Designing an antibody Fv against a Streptomyces acyl carrier protein

The site on the acyl carrier protein of Streptomyces pharetrae mixes leucines with serines, carboxylates and arginines across helices and loops. A binder has to cover the nonpolar side chains without stranding their polar neighbours away from water or a partner. All structures and outcomes here were computed, and none has been checked by experiment.

Target sequence: MTSTTDRRPDRARISLAIRSIVVAESGLSLDPASLSEQEPLNGDLLKINSMAVVRSLMQLEDDLGITLSDDLFVGRSFRTVSDLIEVAQQDAEVVS

Starting Fv: VH: EVQLVESGGGLVQPGGSLRLSCATSGFTFDDYKMSWVRQAPGKGLVWIGEVDVYLNTTNYTPSLKDQFTISRDNAKNTLYLQMNSLRAEDTAVYYCTRESYESYYSPLDEGYYWGQGTLVTVSS VL: DIQMTQSPSSLSASVGDRVTITCRASQDIYNYLNWYQQKPGKAPKLLIYYATSLESGVPSRFSGSGSGTDFTFTISSLQPEDIATYYCQQKLLFPLTFGQGTKLEIK

This is the structural model for those sequences.
Amino acid sequence: MTSTTDRRPDRARISLAIRSIVVAESGLSLDPASLSEQEPLNGDLLKINSMAVVRSLMQLEDDLGITLSDDLFVGRSFRTVSDLIEVAQQDAEVVS
Amino acid sequence: EVQLVESGGGLVQPGGSLRLSCATSGFTFDDYKMSWVRQAPGKGLVWIGEVDVYLNTTNYTPSLKDQFTISRDNAKNTLYLQMNSLRAEDTAVYYCTRESYESYYSPLDEGYYWGQGTLVTVSS
Amino acid sequence: DIQMTQSPSSLSASVGDRVTITCRASQDIYNYLNWYQQKPGKAPKLLIYYATSLESGVPSRFSGSGSGTDFTFTISSLQPEDIATYYCQQKLLFPLTFGQGTKLEIK
Repeated sequence: MTSTTDRRPDRARISLAIRSIVVAESGLSLDPASLSEQEPLNGDLLKINSMAVVRSLMQLEDDLGITLSDDLFVGRSFRTVSDLIEVAQQDAEVVS
Repeated sequence: EVQLVESGGGLVQPGGSLRLSCATSGFTFDDYKMSWVRQAPGKGLVWIGEVDVYLNTTNYTPSLKDQFTISRDNAKNTLYLQMNSLRAEDTAVYYCTRESYESYYSPLDEGYYWGQGTLVTVSS
Repeated sequence: DIQMTQSPSSLSASVGDRVTITCRASQDIYNYLNWYQQKPGKAPKLLIYYATSLESGVPSRFSGSGSGTDFTFTISSLQPEDIATYYCQQKLLFPLTFGQGTKLEIK
């Protein structure tokens, strides 16, 4: 019997937010929940360049009320949707 | 354990209205997209629509959007389907679903969940 | 709207047979296709997502292949408990349409 008060960390919210932002950047009427974490950011479907990556992370901060590390790009490569989700989950700090 | 329980189905006359409920438990309701799907007796599955958690947008099968409204009450962990101007062709079992996100961090967030459905019969 | 067409509409096979069901999309949906199993009197169950990925707890005799517009669902060795109707669903663009279904029976 699982507890009815057992809440997941903000992982699911961050994931859905990033998928939604990336879908919005694509300009297509895509289903964000279906988007594969392995989907290339700058591939045939999405076409998310490095500037769009920066915009997406800034939008995430605004939408979720979090602060990401100033150096989150240092030494990191953003090839797939999961790369954005992992960075956001590692560096996110909730602004109360 | 994830649970989805539909209710509110029953017999209704043509032109009538019903509101279906999908009560949920076992997961953080606010974090998941929820959808409605129906199946007429002996027929295939028809996607009705959804409510997006993040963007607060609704998406519907176009032929149904004037008739059906999907809403969610996060305080009650409940999804709703308001059905208006019902016709005989709306007779179906109505299922709610919780969408799955691909996640390697937590297996408990995986899986598509379907309720057992609630029957709506539109007949005089 | 993306139309999904399944073939065949119904199918009879013997236990142990390899079973193949196809699904065709009216436009490119990349790998954004799910396969569902619905046993009589039950709610549907997701078997395969993203065209080829097995859902947790699904037996390995089930598989999916294809991309773009042509997709295939395979049961490598049919078991008695696999009697069901199978549906594909595209998950790329709203509205998220289903195929019409394939009813699978045992000979």

Binder residues carry H: or L: for the heavy or light chain, target residues have no prefix, and numbering is sequential along each chain. In the starting model, the heavy chain met the helix bearing Arg13, Leu16 and Ser20, while the light chain lay along Ser29 to Glu39 and reached Leu45. Between them, H:Lys33 and L:Lys91 formed salt bridges with Asp31. Each design was made from the best so far, called the parent, and its changes were kept only if it improved on that parent.

1. The first design combined H:S103T + H:Y104E + L:L92K. In CDR-H3, H:Ser103 grazed Arg11 and Glu37, and H:Tyr104 had no lasting contact. In CDR-L3, L:Leu92 lay against Leu30 and Leu45, its backbone hydrogen-bonded to that of Asp31. Predicted affinity decreased. H:Thr103 found no partner and H:Glu104 only brushed Gln38. L:Lys92 kept Leu30 and the backbone bond but lost Leu45, and the neighbouring L:Lys91 salt bridge disappeared. A charge among leucines is a plausible cause, though the changes were not separated.

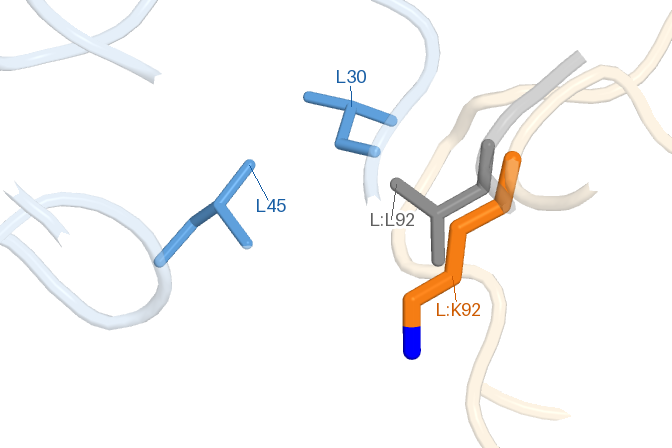
L:L92K beside Leu30 and Leu45, with the old side chain gray, the new one orange and target residues blue. In every panel, a dashed line is a polar contact in that particular model; the text follows the consensus of the predictions, so the two can differ.

2. Next came H:L55D + H:Y105H + L:F94L. H:Leu55 had touched Ser20, H:Tyr105 had met Arg11, and L:Phe94 had covered Leu30 and Asp31. The set was predicted to be harmful. H:Asp55 was left unengaged, H:His105 met Glu86 instead, and L:Leu94 scarcely reached Asp31, which also lost its salt bridge to L:Lys91 and its backbone bond to L:Leu92. A looser hold on this loop probably contributed.

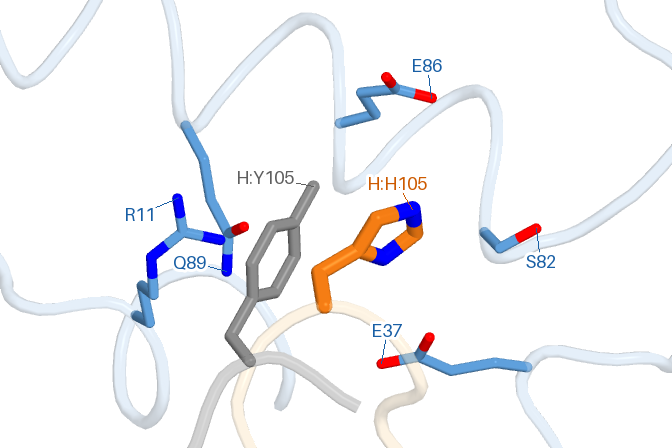
H:Y105H with target residues Arg11, Glu37, Ser82, Glu86 and Gln89.

3. L:Y32L replaced a CDR-L1 tyrosine that rested on Ser34, Leu35 and Leu45 and hydrogen-bonded to Glu39. Computed binding went down sharply, and the Fv could no longer be placed reliably. Leucine has neither the flat ring nor the hydroxyl, a pairing that seems suited to this partly polar patch.

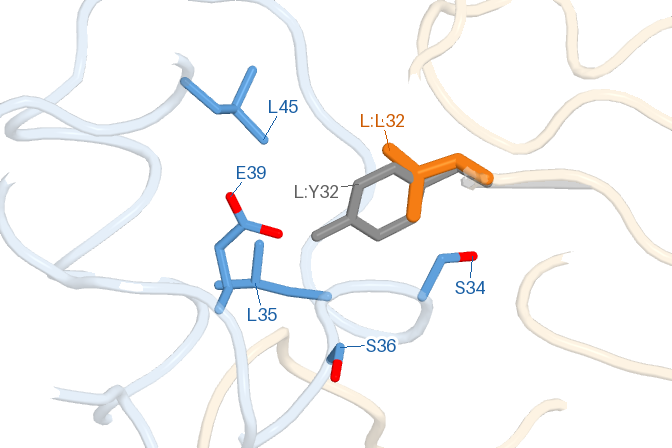
L:Y32L laid onto the parent's pose, with Ser34, Leu35, Ser36, Glu39 and Leu45.

4. H:P107S changed a CDR-H3 proline that had no persistent contact with the target. It was predicted to be beneficial, and this design became the parent. The serine made no lasting contact either, although L:Phe94 gained one with Ser29. Releasing proline's backbone constraint may have let the loop settle differently, but the contacts do not really explain the gain.

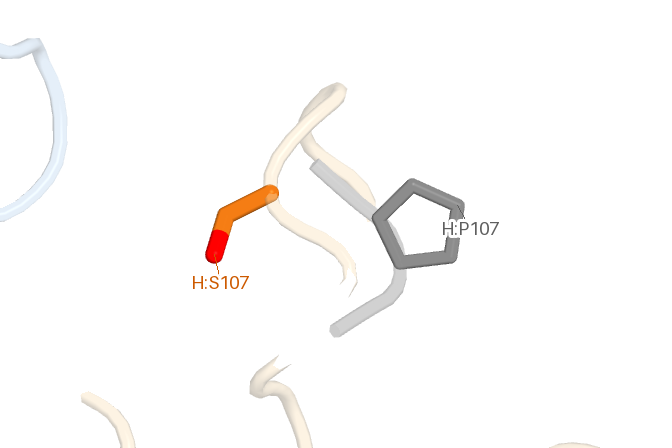
H:P107S, with the old binder laid onto the new pose and no target residue near enough to draw.

5. H:E99Y replaced a CDR-H3 glutamate lying close to the like charge of Asp31. Predicted affinity decreased. The tyrosine leaned on Ala33, while L:Phe94 lost its new packing against Ser29. Removing an apparent repulsion was not enough, perhaps because the glutamate helps position the lysines around Asp31, or because the ring was too bulky.

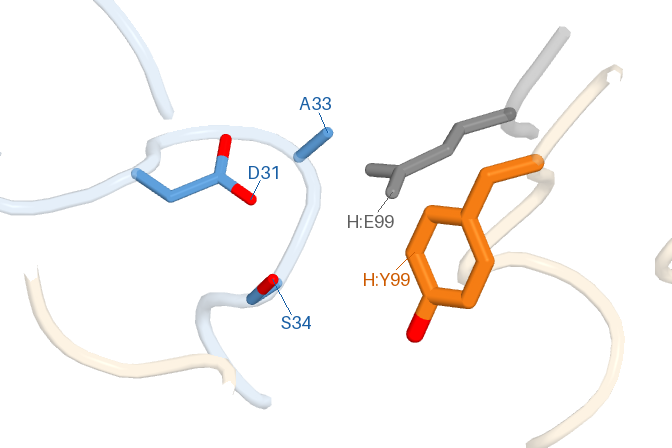
H:E99Y near Asp31, Ala33 and Ser34.

6. H:D52N neutralized a CDR-H2 aspartate that only skimmed Ser20 and Pro32. Computed binding went down. The asparagine hydrogen-bonded to Ser20 and the heavy chain picked up Ala12 and Leu64, but L:Leu93 and L:Phe94 both lost packing with Ser29. Gains on the heavy-chain side may have come at the expense of the light chain's fit.

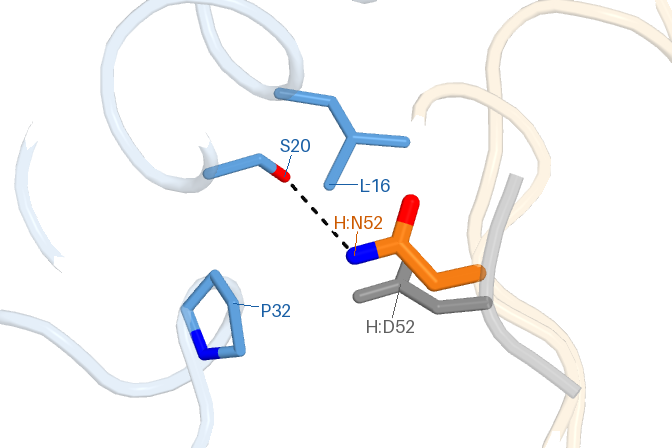
H:D52N with Leu16, Ser20 and Pro32.

7. L:Y30F + L:L93F + L:F94Y altered CDR-L1 and CDR-L3 together. L:Tyr30 had touched Leu45, and L:Leu93 had touched Ser29 and Leu30. L:Phe94 had spanned Ser29 to Asp31, with a backbone hydrogen bond to Ser29. The combination was predicted to be helpful and was carried forward. L:Phe30 reached Asp44 as well as Leu45, L:Phe93 bridged Leu30 and Leu45, and L:Tyr94 retained Leu30, Asp31 and the backbone bond. Nearby, L:Leu92 added Leu35, L:Lys91 hydrogen-bonded to Ser34, and L:Tyr32 traded Leu45 for Ser36. Better coverage of the leucine cluster is the likely reason, though no single change can be credited.

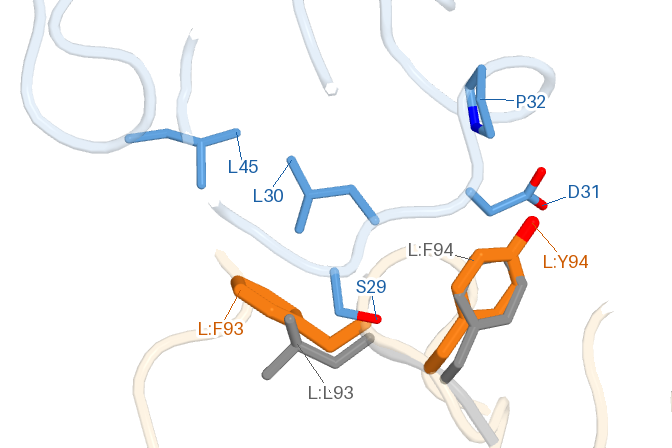
L:L93F + L:F94Y against Ser29, Leu30, Asp31, Pro32 and Leu45.

8. H:E50F removed the other glutamate near Asp31, this one in CDR-H2. It was predicted to be strongly deleterious. The phenylalanine found nothing to hold on the target, and although L:Tyr94 gained a hydrogen bond to Asp31, H:Lys33 lost Ala33 and L:Leu92 lost Leu35. The glutamate may belong to a charge network around H:Lys33 that a nonpolar ring cannot support.

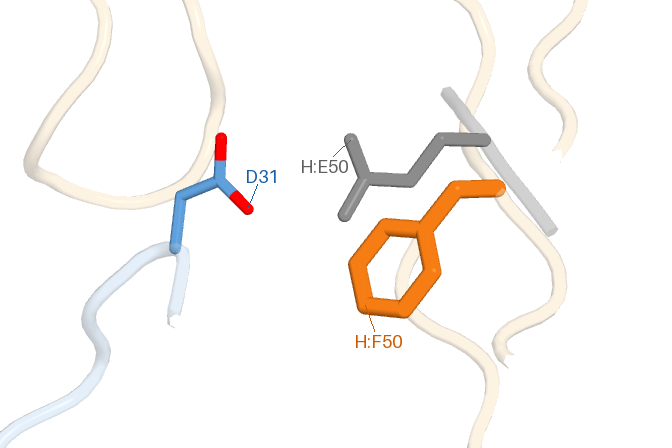
H:E50F and the target's Asp31.

9. L:L92F put a ring in place of the leucine that now nestled among Leu30, Leu35 and Leu45 while bonding to the Asp31 backbone. Predicted affinity decreased steeply, and no dependable model of the complex emerged. Phenylalanine is also hydrophobic, so the trouble was probably size and shape.

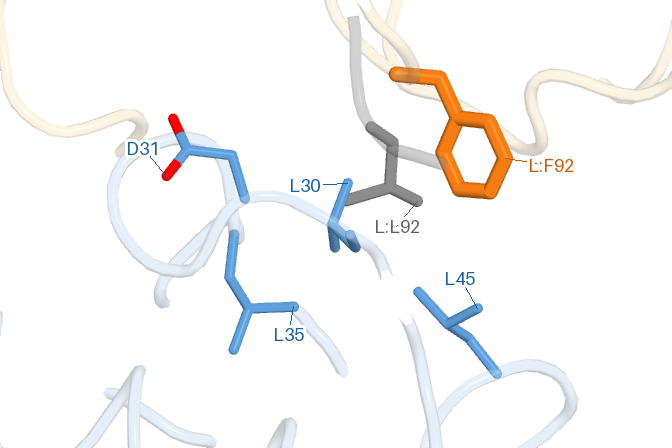
L:L92F among Leu30, Asp31, Leu35 and Leu45.

10. H:Y54S shortened a CDR-H2 tyrosine that lay against Leu16 on the helix. The change was predicted to be very harmful, leaving the binding geometry uncertain. Serine keeps a hydroxyl but offers almost no nonpolar surface, which suggests that the ring was what mattered against this leucine.

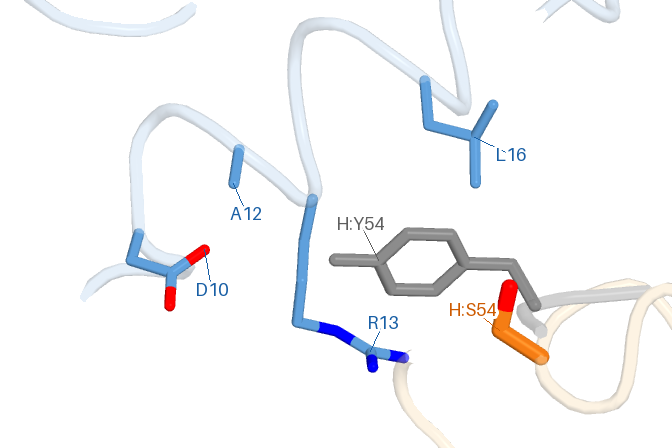
H:Y54S with Asp10, Ala12, Arg13 and Leu16.

11. L:Y50G deleted the CDR-L2 side chain that rested on Ser36. Computed binding went down a long way. Glycine made no stable contact, the Fv shifted on the target, and L:Leu92 lost Leu35. The tyrosine may brace the interface more than its modest contact implies, and glycine could also have loosened the loop.

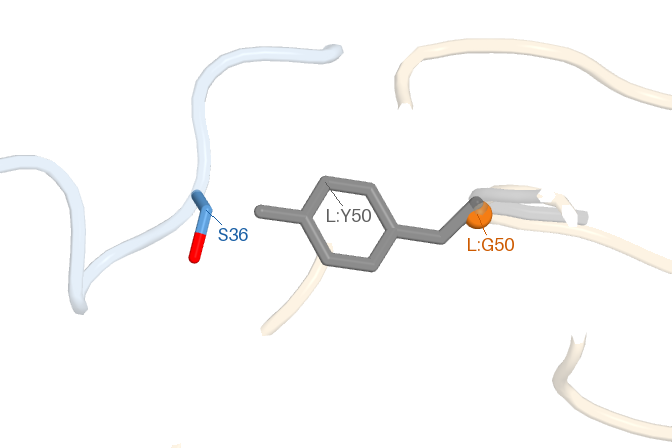
L:Y50G next to Ser36.

12. H:Y54P exchanged the tyrosine over Leu16 for proline. Predicted affinity decreased greatly, and the model gave no trustworthy placement. Proline may distort the backbone, but since serine fared similarly, loss of the aromatic side chain is the simpler explanation for both.

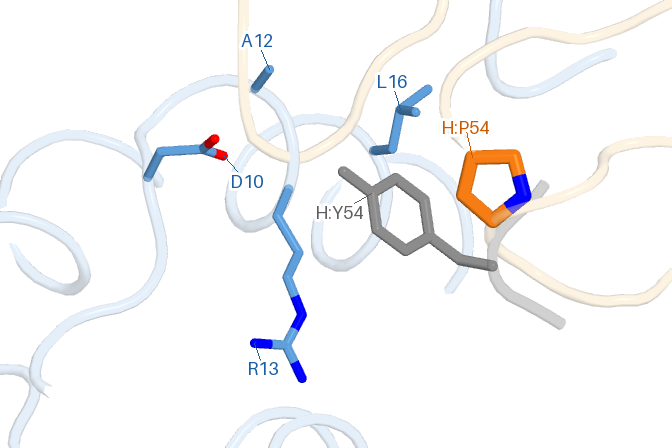
H:Y54P laid onto the parent's pose, with Asp10, Ala12, Arg13 and Leu16.

13. H:E102N changed a CDR-H3 glutamate that had bonded to the Glu37 backbone in the starting design but had no regular partner in the parent. Computed binding went up, making this the new parent. The asparagine was also unengaged, while H:Leu55 gained contacts with Leu16 and Ser20. Shedding a negative charge near an acidic target could have helped, but no direct contact accounts for the result.

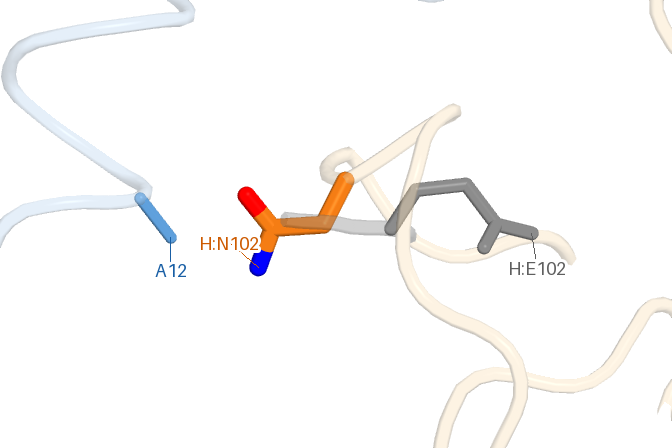
H:E102N near Ala12, with the old binder laid onto the new pose.

14. H:E50Q + L:L92Y + L:F94Y's successor, L:Y94W, acted around Asp31. H:Glu50 had sat near its carboxylate, L:Leu92 had occupied the leucine cluster, and L:Tyr94 had covered Leu30 and Asp31 while bonding to the Ser29 backbone. The set was predicted to be highly deleterious. H:Gln50 hydrogen-bonded to Asp31, but L:Tyr92 kept only Leu30 and its backbone bond, and L:Trp94 lost its hold on the target. The Fv shifted, and H:Leu55 came off Leu16 and Ser20. The larger rings may have crowded CDR-L3, and the glutamine's own effect cannot be separated from theirs.

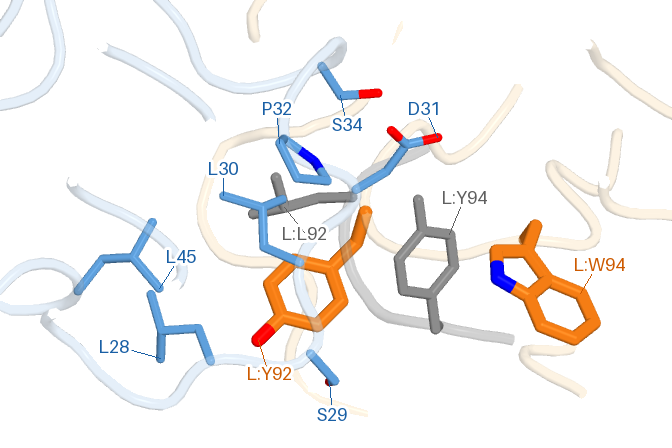
L:L92Y + L:Y94W with Leu28 to Pro32, Ser34 and Leu45.

15. L:L92Y was then made alone, replacing the leucine in contact with Leu30, Leu35 and Leu45. Computed binding went down drastically, with no convincing bound arrangement. The tyrosine was therefore enough by itself for a large predicted loss. Together with the phenylalanine result, this points to a recess that accepts a branched aliphatic side chain but not an aromatic ring.

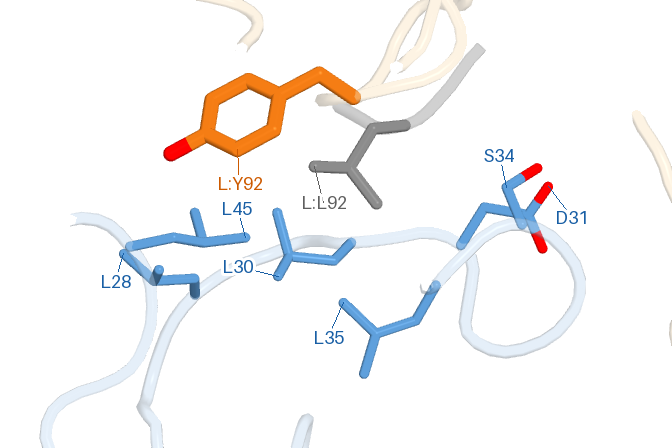
L:L92Y laid onto the parent's pose, with Leu28, Leu30, Asp31, Ser34, Leu35 and Leu45.

16. L:F93I replaced the ring bridging Leu30 and Leu45. It was predicted to be severely harmful. Isoleucine made only glancing contact with Ser29 and Leu30 and did not reach Leu45, and the heavy-chain contacts along the helix rearranged. Unlike its neighbour, this position seems to benefit from aromatic reach, consistent with the original leucine also falling short of Leu45.

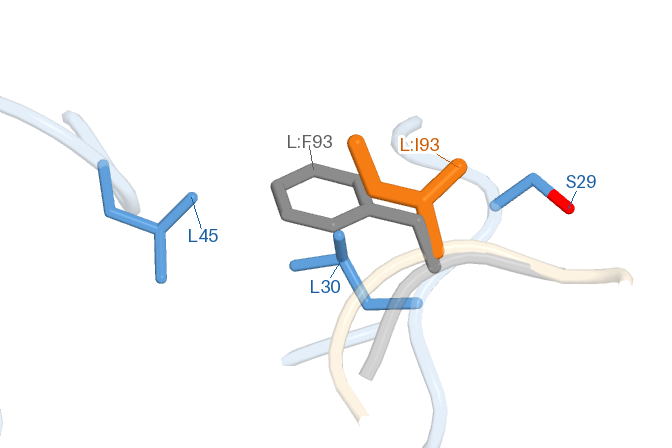
L:F93I beside Ser29, Leu30 and Leu45.

17. H:L55G removed a CDR-H2 side chain that touched Leu16, Ser20 and Pro32. Predicted affinity decreased. Glycine kept none of these contacts, H:Tyr54 lost Arg13 and Leu16, and H:Lys33 lost Ala33. The leucine probably both buries nonpolar surface and steadies the adjacent tyrosine against the helix.

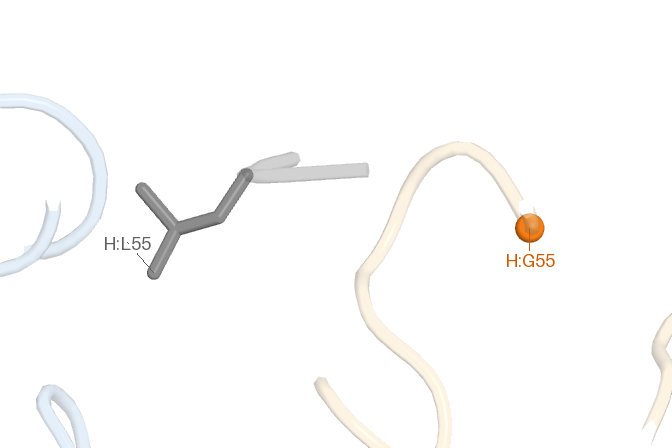
H:L55G, with the old binder laid onto the new pose and no target residue within drawing range.

18. H:Y101K replaced a CDR-H3 tyrosine that contacted Leu16 and Ala33 and had a backbone hydrogen bond to Arg19. The change was predicted to be strongly deleterious. The Fv adopted a different pose, in which the lysine merely brushed Asp31. A positive charge might seem to suit an acidic target, but this position apparently needs a ring to cover its nonpolar neighbours.

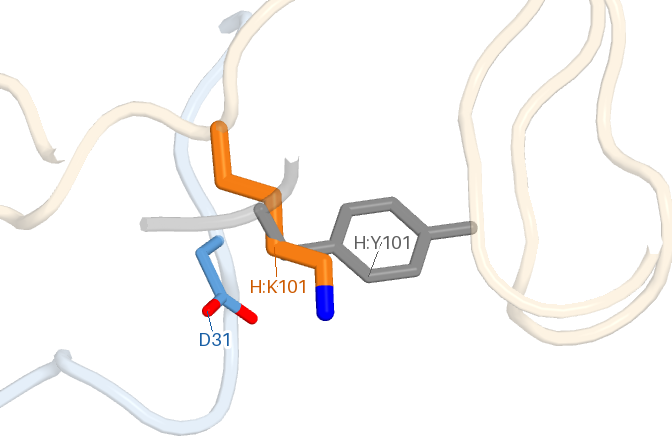
H:Y101K with Asp31, the old binder laid onto the new pose.

The best design overall was design 13, carrying H:E102N + H:P107S + L:Y30F + L:L93F + L:F94Y. Its predicted binding was far better than that of the start, and its interface was modelled with confidence.

Final Fv: VH: EVQLVESGGGLVQPGGSLRLSCATSGFTFDDYKMSWVRQAPGKGLVWIGEVDVYLNTTNYTPSLKDQFTISRDNAKNTLYLQMNSLRAEDTAVYYCTRESYNSYYSSLDEGYYWGQGTLVTVSS VL: DIQMTQSPSSLSASVGDRVTITCRASQDIFNYLNWYQQKPGKAPKLLIYYATSLESGVPSRFSGSGSGTDFTFTISSLQPEDIATYYCQQKLFYPLTFGQGTKLEIK

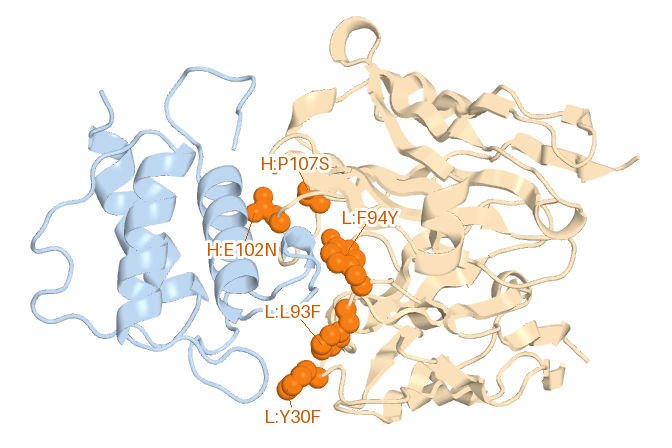
The whole final complex, with the target pale blue, the binder pale orange and side chains that differ from the start as orange spheres.

The predictions favor a binder that fits closely over Leu30, Leu35 and Leu45, with leucine at L:92 and phenylalanine at L:93. L:Phe30 and L:Tyr94 flank this cluster in the best design, though their separate contributions are unknown. Backbone hydrogen bonds tie CDR-L3 to Ser29 and Asp31, and H:Lys33 and L:Lys91 pair with the Asp31 carboxylate. Tyrosines are favored at L:32 and L:50, along Ser34 to Glu39, and at H:54 and H:101, where they join H:Leu55 around Leu16. Away from direct contact, CDR-H3 is predicted to do better with asparagine at H:102 and serine at H:107. The predictions argue against aromatic rings at L:92, against trimming the contacting rings or H:Leu55, and against putting charges on the target's leucines. They also disfavor swapping H:Glu50 or H:Glu99 for aromatics, however awkward those glutamates look beside Asp31.